# Substitutions in a minibinder against CHMP3

The target was charged multivesicular body protein 3 (CHMP3), a subunit of the membrane-remodelling ESCRT-III machinery.

Target sequence as modelled: MGLFGKTQEKPPKDLINEWSIKIRKEMRVIDRQIRDIQREEEKVKRSIKDAAKKGQKDVCLILAKEMIQSKKAVSKLYASKAQMNSVLLSMKNQLSVLRVAGALQKSTEVMKAMQSLVKVPEIQATMMELSKEMMKFLLDSCTDSCFFFKVCLALKWSTLAHCGVK

The site was a helical surface where lysines and a few acidic residues lay among hydrophobic side chains. The starting design was a 64-residue helical minibinder that could not be placed on the target with confidence.

Starting sequence: GEEEEAYEIIREIIEDFLDEYAEYYDEEEVVEIVEVLAEVFDLDDPELIEELIDLALRRWRRNQ

Structure prediction before any mutation:
């Protein structure tokens, strides 16, 4: 039997604050990526105008398709940021629950949001780390952990999950 | 005016070059291309944009 929770290091309040700080840091990474993409979009827009003036209409089409891909990437980043903000609101709620109940509240909604966020390449390493820590406190059972290991297998994580040894 | 100039530029792009590349786009991509070009050239008239979309889709279908 593995003793994954042998180290009981931090009060739940400190864990919530630490998770919140890491999430806010990664939201800033997403904001920088969005700004960088939008800055490149403005350069492409000017290039389309220049190409049109030179009669290079095939170049205009190619660059317009590049802008479409850029806009779709930005939309996905905004959606990820909204999910991260939802997790932050849930962390604020957890502080209130902790004050009343003395323990963190289980939340499948937070873990579902984290499941989505681990698929975002720009923040994947941090989101995987946070998801692993959060599972210890926000999920009840091995069955719920097996669900997250199925997602991790799709991302080529280790297959030595504690559910279904052998 | 300026919107007439934008319309003509976009129309020429569509007419001259979409025929060569139509097989590499689906219907949604053709509409998206027109909408991006309208944004680039500051064409705000929705009737003109829809006219360009119809033109682009007719050309796209001709090459399917």
């Amino acid at each position: 039997m593995g003793l994954f929770g042998k180290t009981q290091e931090k009060p739940p309040k400190d864990l919530i604050n630490e998770w919140s700080i890491k999430i806010r840091k990664e939201m800033r990474v997403i904001d920088r990526q969005i700004r960088d993409i939008q800055r490149e979009e403005e350069k492409v827009k000017r290039s389309i105008k220049d190409a049109a003036k030179k009669g290079q209409k095939d170049v205009c089409l190619i660059l317009a398709k590049e802008m479409i891909q850029s806009k779709k990437a930005v939309s996905k980043l905004y959606a990820s940021k909204a999910q991260m903000n939802s997790v932050l609101l849930s962390m604020k709620n957890q502080l209130s629950v902790l004050r009343v109940a003395g323990a963190l509240q289980k939340s499948t909604e937070v873990m579902k949001a984290m499941q989505s966020l681990v698929k975002v390449p720009e923040i994947q390493a941090t989101m995987m780390e946070l998801s692993k820590e959060m599972m210890k406190f926000l999920l009840d059972s091995c069955t719920d952990s097996c669900f997250f290991f199925k997602v991790c297998l799709a991302l080529k994580w280790s297959t030595l999950a504690h559910c279904g040894v052998k | 005016g300026e919107e007439e100039e934008a319309y003509e530029i976009i129309r020429e792009i569509i007419e001259d070059f979409l025929d060569e590349y139509a097989e590499y786009y689906d219907e949604e991509e053709v509409v998206e291309i027109v909408e991006v070009l309208a944004e680039v050239f500051d064409l705000d008239d929705p009737e003109l944009i829809e006219e360009l979309i119809d033109l682009a889709l007719r050309r796209w279908r001709r090459n399917q």

All structures and binding effects described here were computed, not measured. Each variant was compared with the parent sequence, meaning the best design up to that point.

1. E39D+F41N was predicted to make binding weaker. These substitutions in binder helix 2 shortened an acid and replaced an aromatic ring with a small amide. Neither parent nor variant had a reliable pose, so the loss could not be traced to any contact.

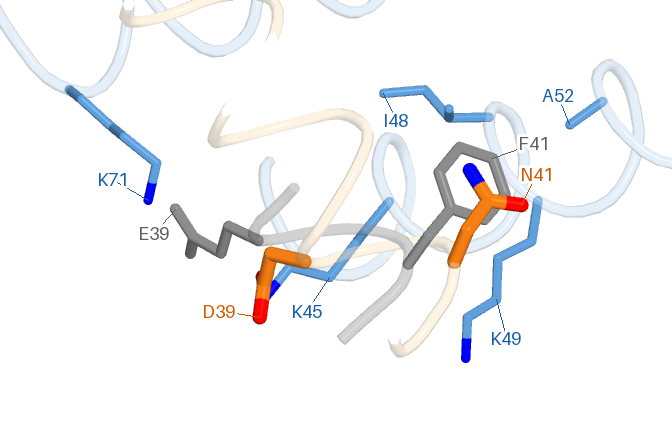
E39D+F41N near target Lys45, Ile48, Lys49, Ala52 and Lys71, with old side chains in gray, new ones in orange and target residues in blue. The close-ups each come from a single predicted structure, whose polar contacts are dashed; a bond that most other predictions lack is treated as absent in the text.

2. The E29K+F41P variant, modelled with the target, seemed a weaker binder. It reversed a charge and introduced a proline, both in helix 2. Proline may have disturbed the end of the helix, but the placement remained too uncertain to interpret.

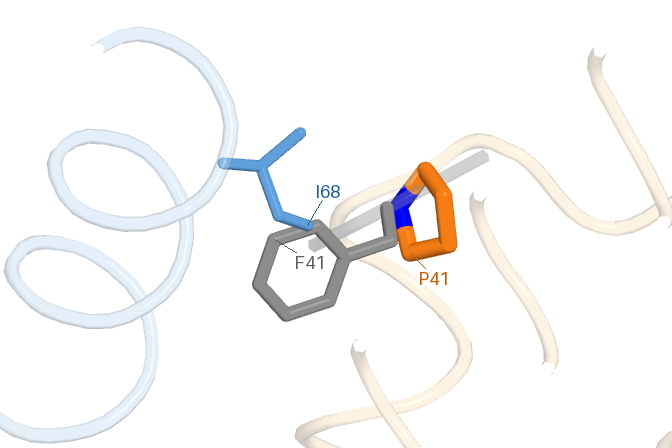
F41P near target Ile68, with the old binder superimposed on the new pose.

3. Predicted engagement of the target by the V40Y+F41Y variant waned. Adjacent tyrosines added bulk and hydroxyl groups to the end of helix 2. The binder still found no dependable position, and the two effects could not be separated.

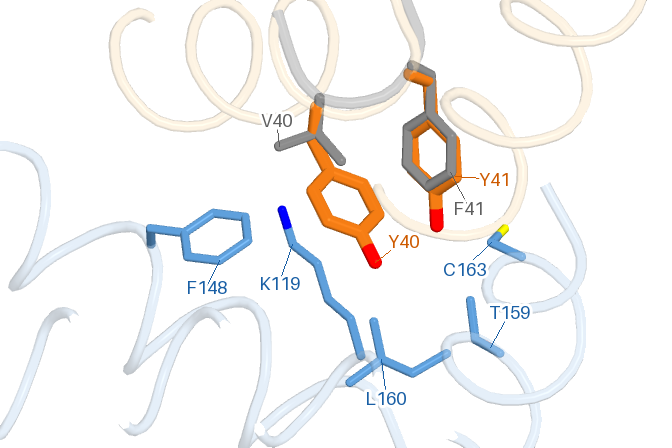
V40Y+F41Y near target Lys119, Phe148, Thr159, Leu160 and Cys163, with the old binder superimposed on the new pose.

4. D16L+E32Y made little difference to computed binding. Replacing one acid in each of helices 1 and 2 with a more hydrophobic residue left the pose unresolved, and the parent sequence was kept.

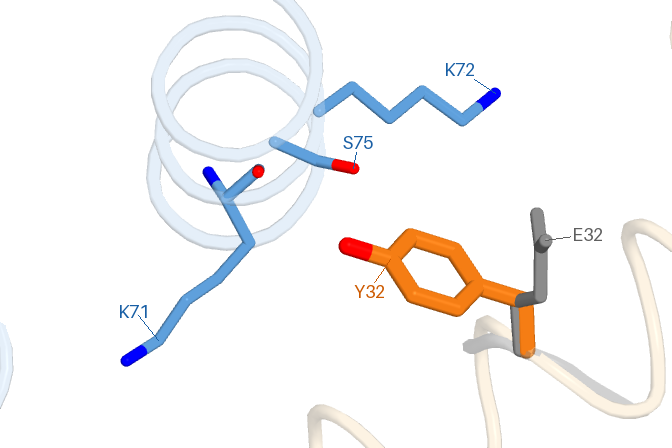
E32Y near target Lys71, Lys72 and Ser75, with the old binder superimposed on the new pose.

5. The I13L variant seemed much the same as a binder in the model. Moving a side-chain branch in helix 1 preserved size and hydrophobicity without settling the placement. The starting design remained the parent.

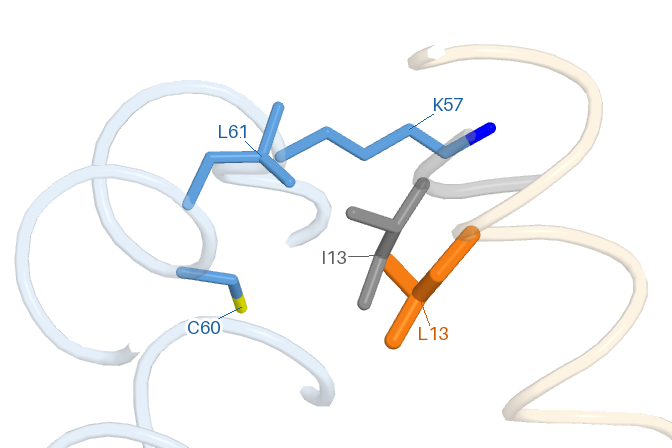
I13L near target Lys57, Cys60 and Leu61.

6. Predicted engagement by the L37F variant strengthened. The binder now took a well-defined pose, with the new ring on helix 2 resting against target Ile48, Cys60 and Ala64. Phenylalanine probably filled this hydrophobic patch better than leucine, using the room left by the small alanine. L37F was carried forward.

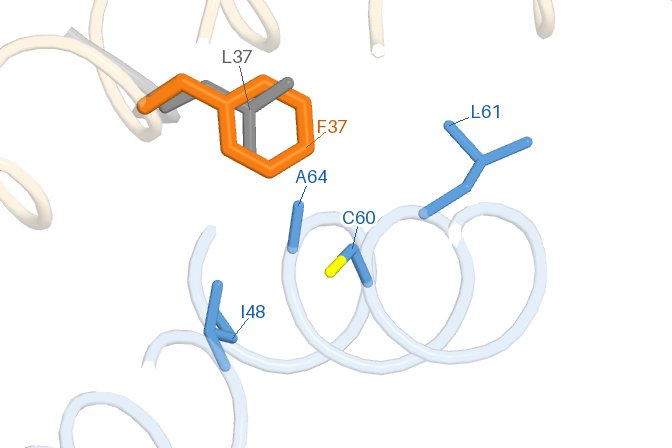
L37F near target Ile48, Cys60, Leu61 and Ala64.

7. E12S+Y24L was predicted to make binding much stronger. In helix 1, the salt bridge from binder Glu12 to target Lys57 became a serine hydrogen bond, and binder Ile13 gained contact with the same lysine. Binder position 24 had no consistent contact before or after. The smaller serine may have let the helix settle closer, or leucine may have helped the fold, but neither was tested alone. Both entered the parent sequence.

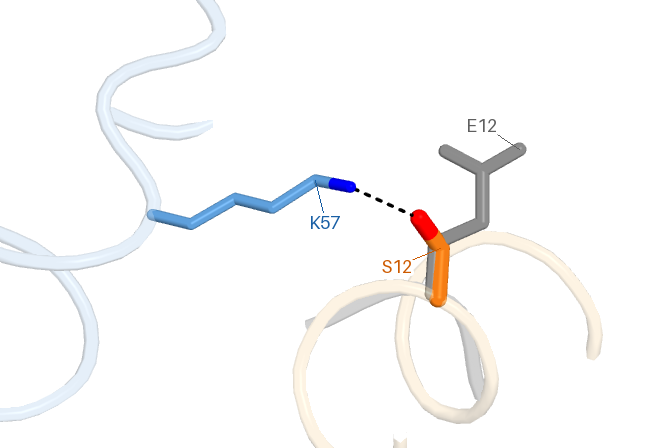
E12S near target Lys57.

8. The modelled E39D variant appeared to be a weaker binder. Binder Glu39, in helix 2, had paired with target Lys71 while lying near the like charge of target Glu41. Aspartate kept that bridge, added one to target Lys45 and escaped the close repulsion. These apparently favorable changes did not explain the result, and Glu39 stayed.

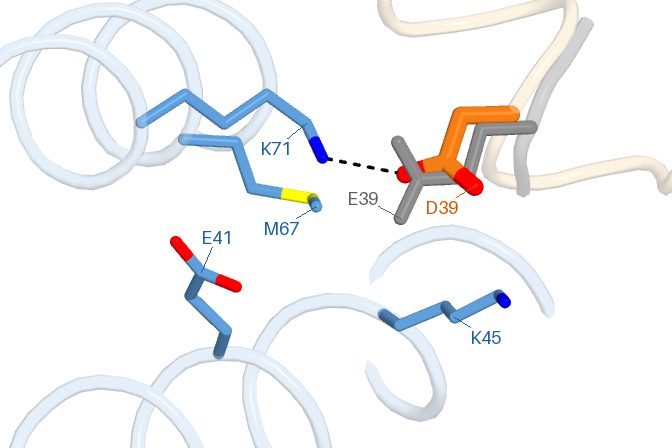
E39D near target Glu41, Lys45, Met67 and Lys71.

9. Computed engagement by the E32D variant fell sharply. Binder Glu32, in helix 2, had lain against target Ile68 and formed a salt bridge with target Lys72. Aspartate kept only the Ile68 contact, presumably being one methylene too short for the lysine. Binder Tyr25 also traded its hydrogen bond to target Lys65 for contact with target Leu61, and binder Asp42 lost its bridge to target Lys49.

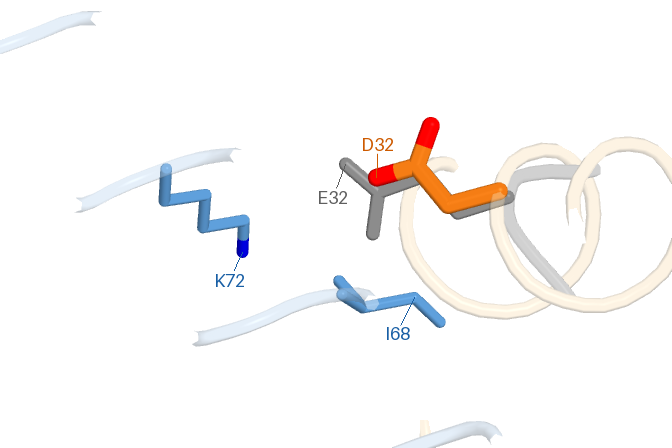
E32D near target Ile68 and Lys72.

10. I33M+V40W made predicted binding much weaker. In the parent's helix 2, Ile33 had touched target Leu61, while Val40 nestled among target Lys45, Ile48, Lys49 and Met67. The variant could no longer be placed reliably. Tryptophan was plausibly too large for the valine's space, although the flexible methionine may have contributed.

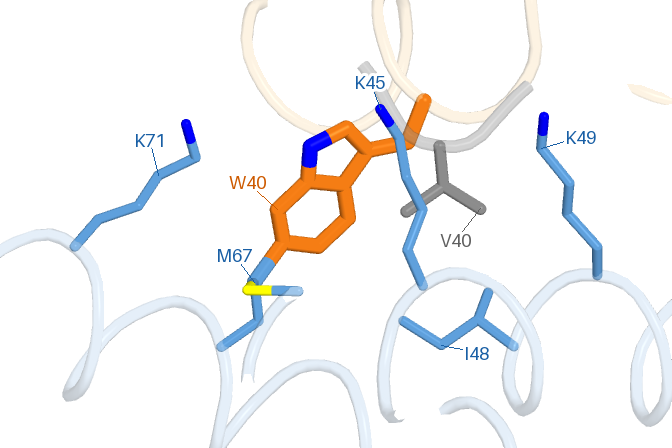
V40W near target Lys45, Ile48, Lys49, Met67 and Lys71.

11. The W60Y variant, modelled in the complex, seemed a far weaker binder. Neither ring at this helix 3 position made lasting contact with the target. Even so, binder Ile13 lost contact with target Cys60, and binder Tyr25 lost its hydrogen bond to target Lys65. The tryptophan may have supported the binding helices from within the fold.

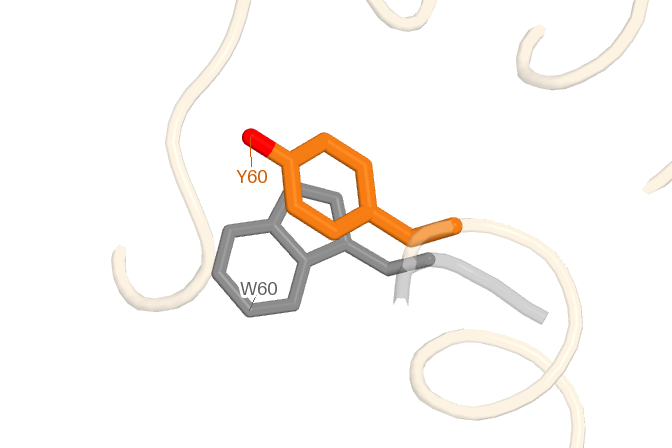
W60Y, with no target residue near enough to be drawn.

12. Predicted engagement by the E39K+F41L variant dropped steeply, and the pose became uncertain. Lysine put a positive charge where binder Glu39 had paired with target Lys71, while leucine replaced the binder ring that had covered target Ile48 and Ala52. Repulsion, poorer packing or both could have been responsible.

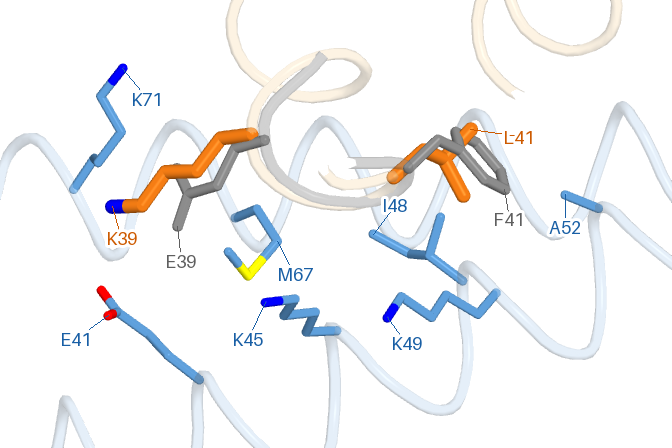
E39K+F41L near target Glu41, Lys45, Ile48, Lys49, Ala52, Met67 and Lys71.

13. F17N left computed binding about the same. Binder Phe17, in helix 1, had leaned on target Leu61. Asparagine touched that residue as well as target Lys57 and Asp58. Binder Ile13 and Tyr21 also gained contact with target Leu61, and Tyr21 with target Asp58. These gains may have been offset as binder Tyr25, Val36 and Asp42 lost interactions with target Lys65, Ile68 and Lys49, respectively. The parent kept Phe17.

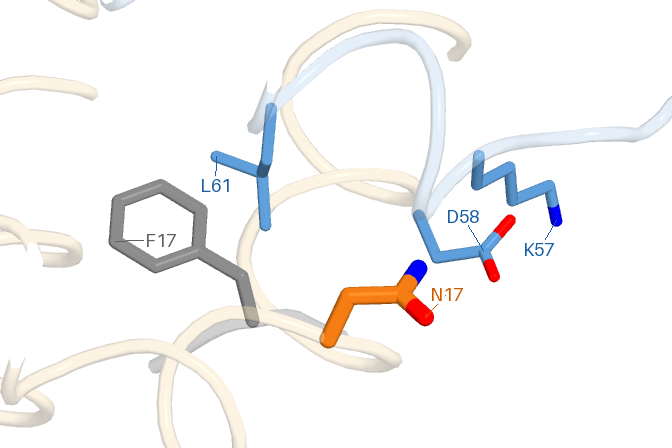
F17N near target Lys57, Asp58 and Leu61.

14. The E20R variant looked a stronger binder in the model. Binder Glu20, in helix 1, had lacked a regular partner, whereas arginine formed a salt bridge with target Asp58. Matching this acid on an otherwise lysine-rich surface apparently outweighed the lost contact between binder Ile13 and target Lys57. E20R joined the parent sequence.

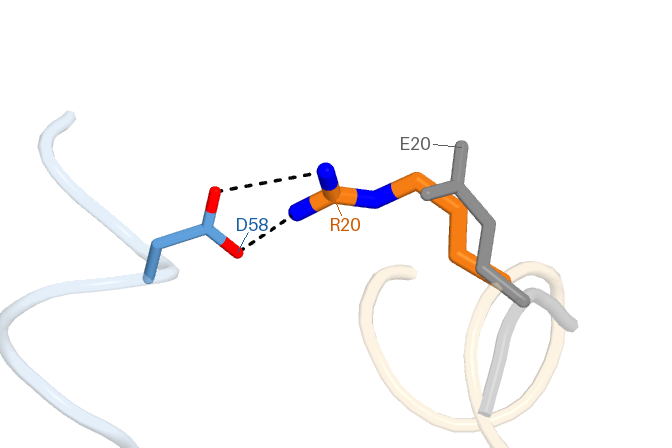
E20R near target Asp58.

15. Modelled engagement by the A22G+I33V variant waned. In this parent, binder Ile33 spanned target Leu61 and Ile68, but the shorter valine reached only Leu61. Binder position 22 had no persistent target contact in either form, though glycine could have loosened helix 1. Either substitution might have caused the loss.

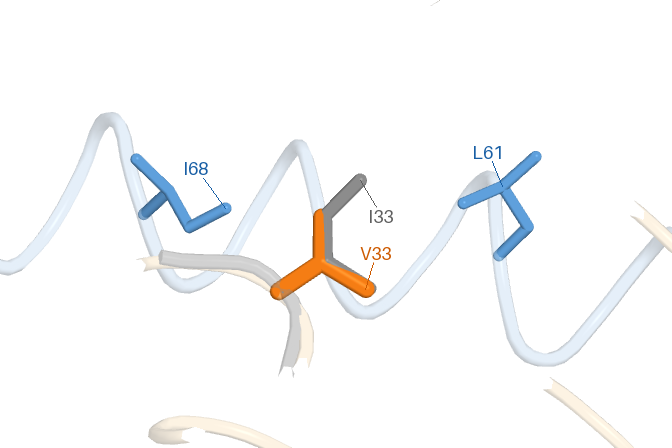
I33V near target Leu61 and Ile68.

16. R20D+F41E was predicted to make binding much weaker, and no trustworthy pose remained. One acid replaced the binder arginine paired with target Asp58, and another replaced the ring lying against target Ile48, Lys49 and Ala52. Repulsion at the first position and lost hydrophobic packing at the second were both plausible causes.

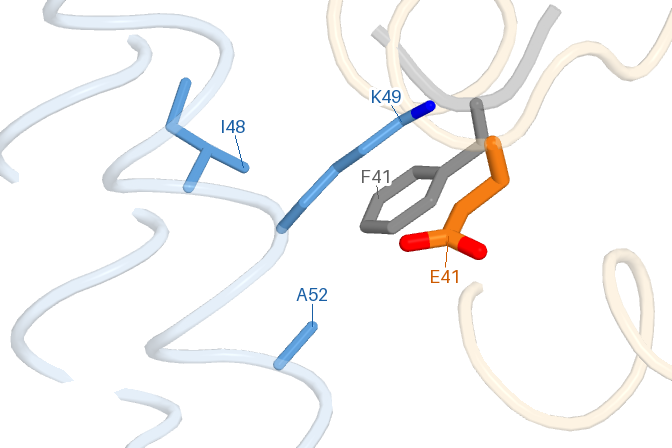
F41E near target Ile48, Lys49 and Ala52.

The best design was variant 14, which carried E12S+E20R+Y24L+L37F. It had a confidently modelled interface and was predicted to bind far better than the starting design.

Final sequence: GEEEEAYEIIRSIIEDFLDRYAELYDEEEVVEIVEVFAEVFDLDDPELIEELIDLALRRWRRNQ

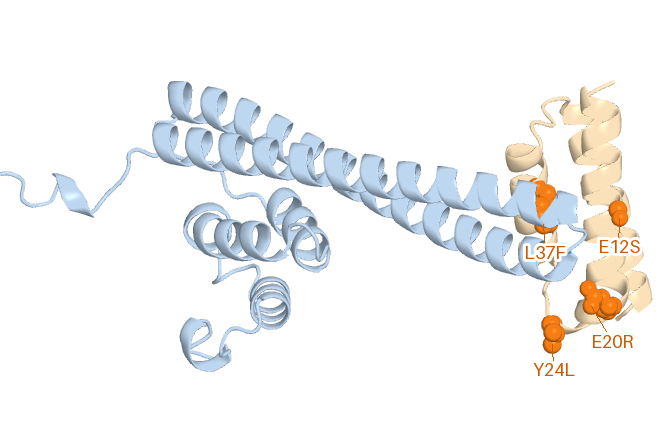
The final complex, with the target in pale blue, the binder in pale orange and the E12S+E20R+Y24L+L37F side chains as orange spheres.

The predictions favored a hydrophobic strip along binder helix 2, with an aromatic Phe37 against target Ile48, Cys60 and Ala64. Binder Ile33, Val36 and Val40 supplied branched aliphatic side chains around it, and Phe41 a second ring. Every variant that altered position 33, 40 or 41 fared worse, although each carried two substitutions.

Around that strip, the predictions favored polar groups matched to their local partners. Binder Glu32, Glu39 and Asp42 met target lysines, Arg20 met target Asp58, and binder Ser12 and Tyr25 hydrogen-bonded to target Lys57 and Lys65, respectively. Binder position 17 tolerated either a ring or an amide. The clearest changes to avoid in the binder were shortening Glu32 or Glu39 to aspartate and replacing Trp60 with tyrosine, despite its lack of target contact. The paired substitutions also argued, less firmly, against a bulky aromatic at position 40 and against giving up Phe41.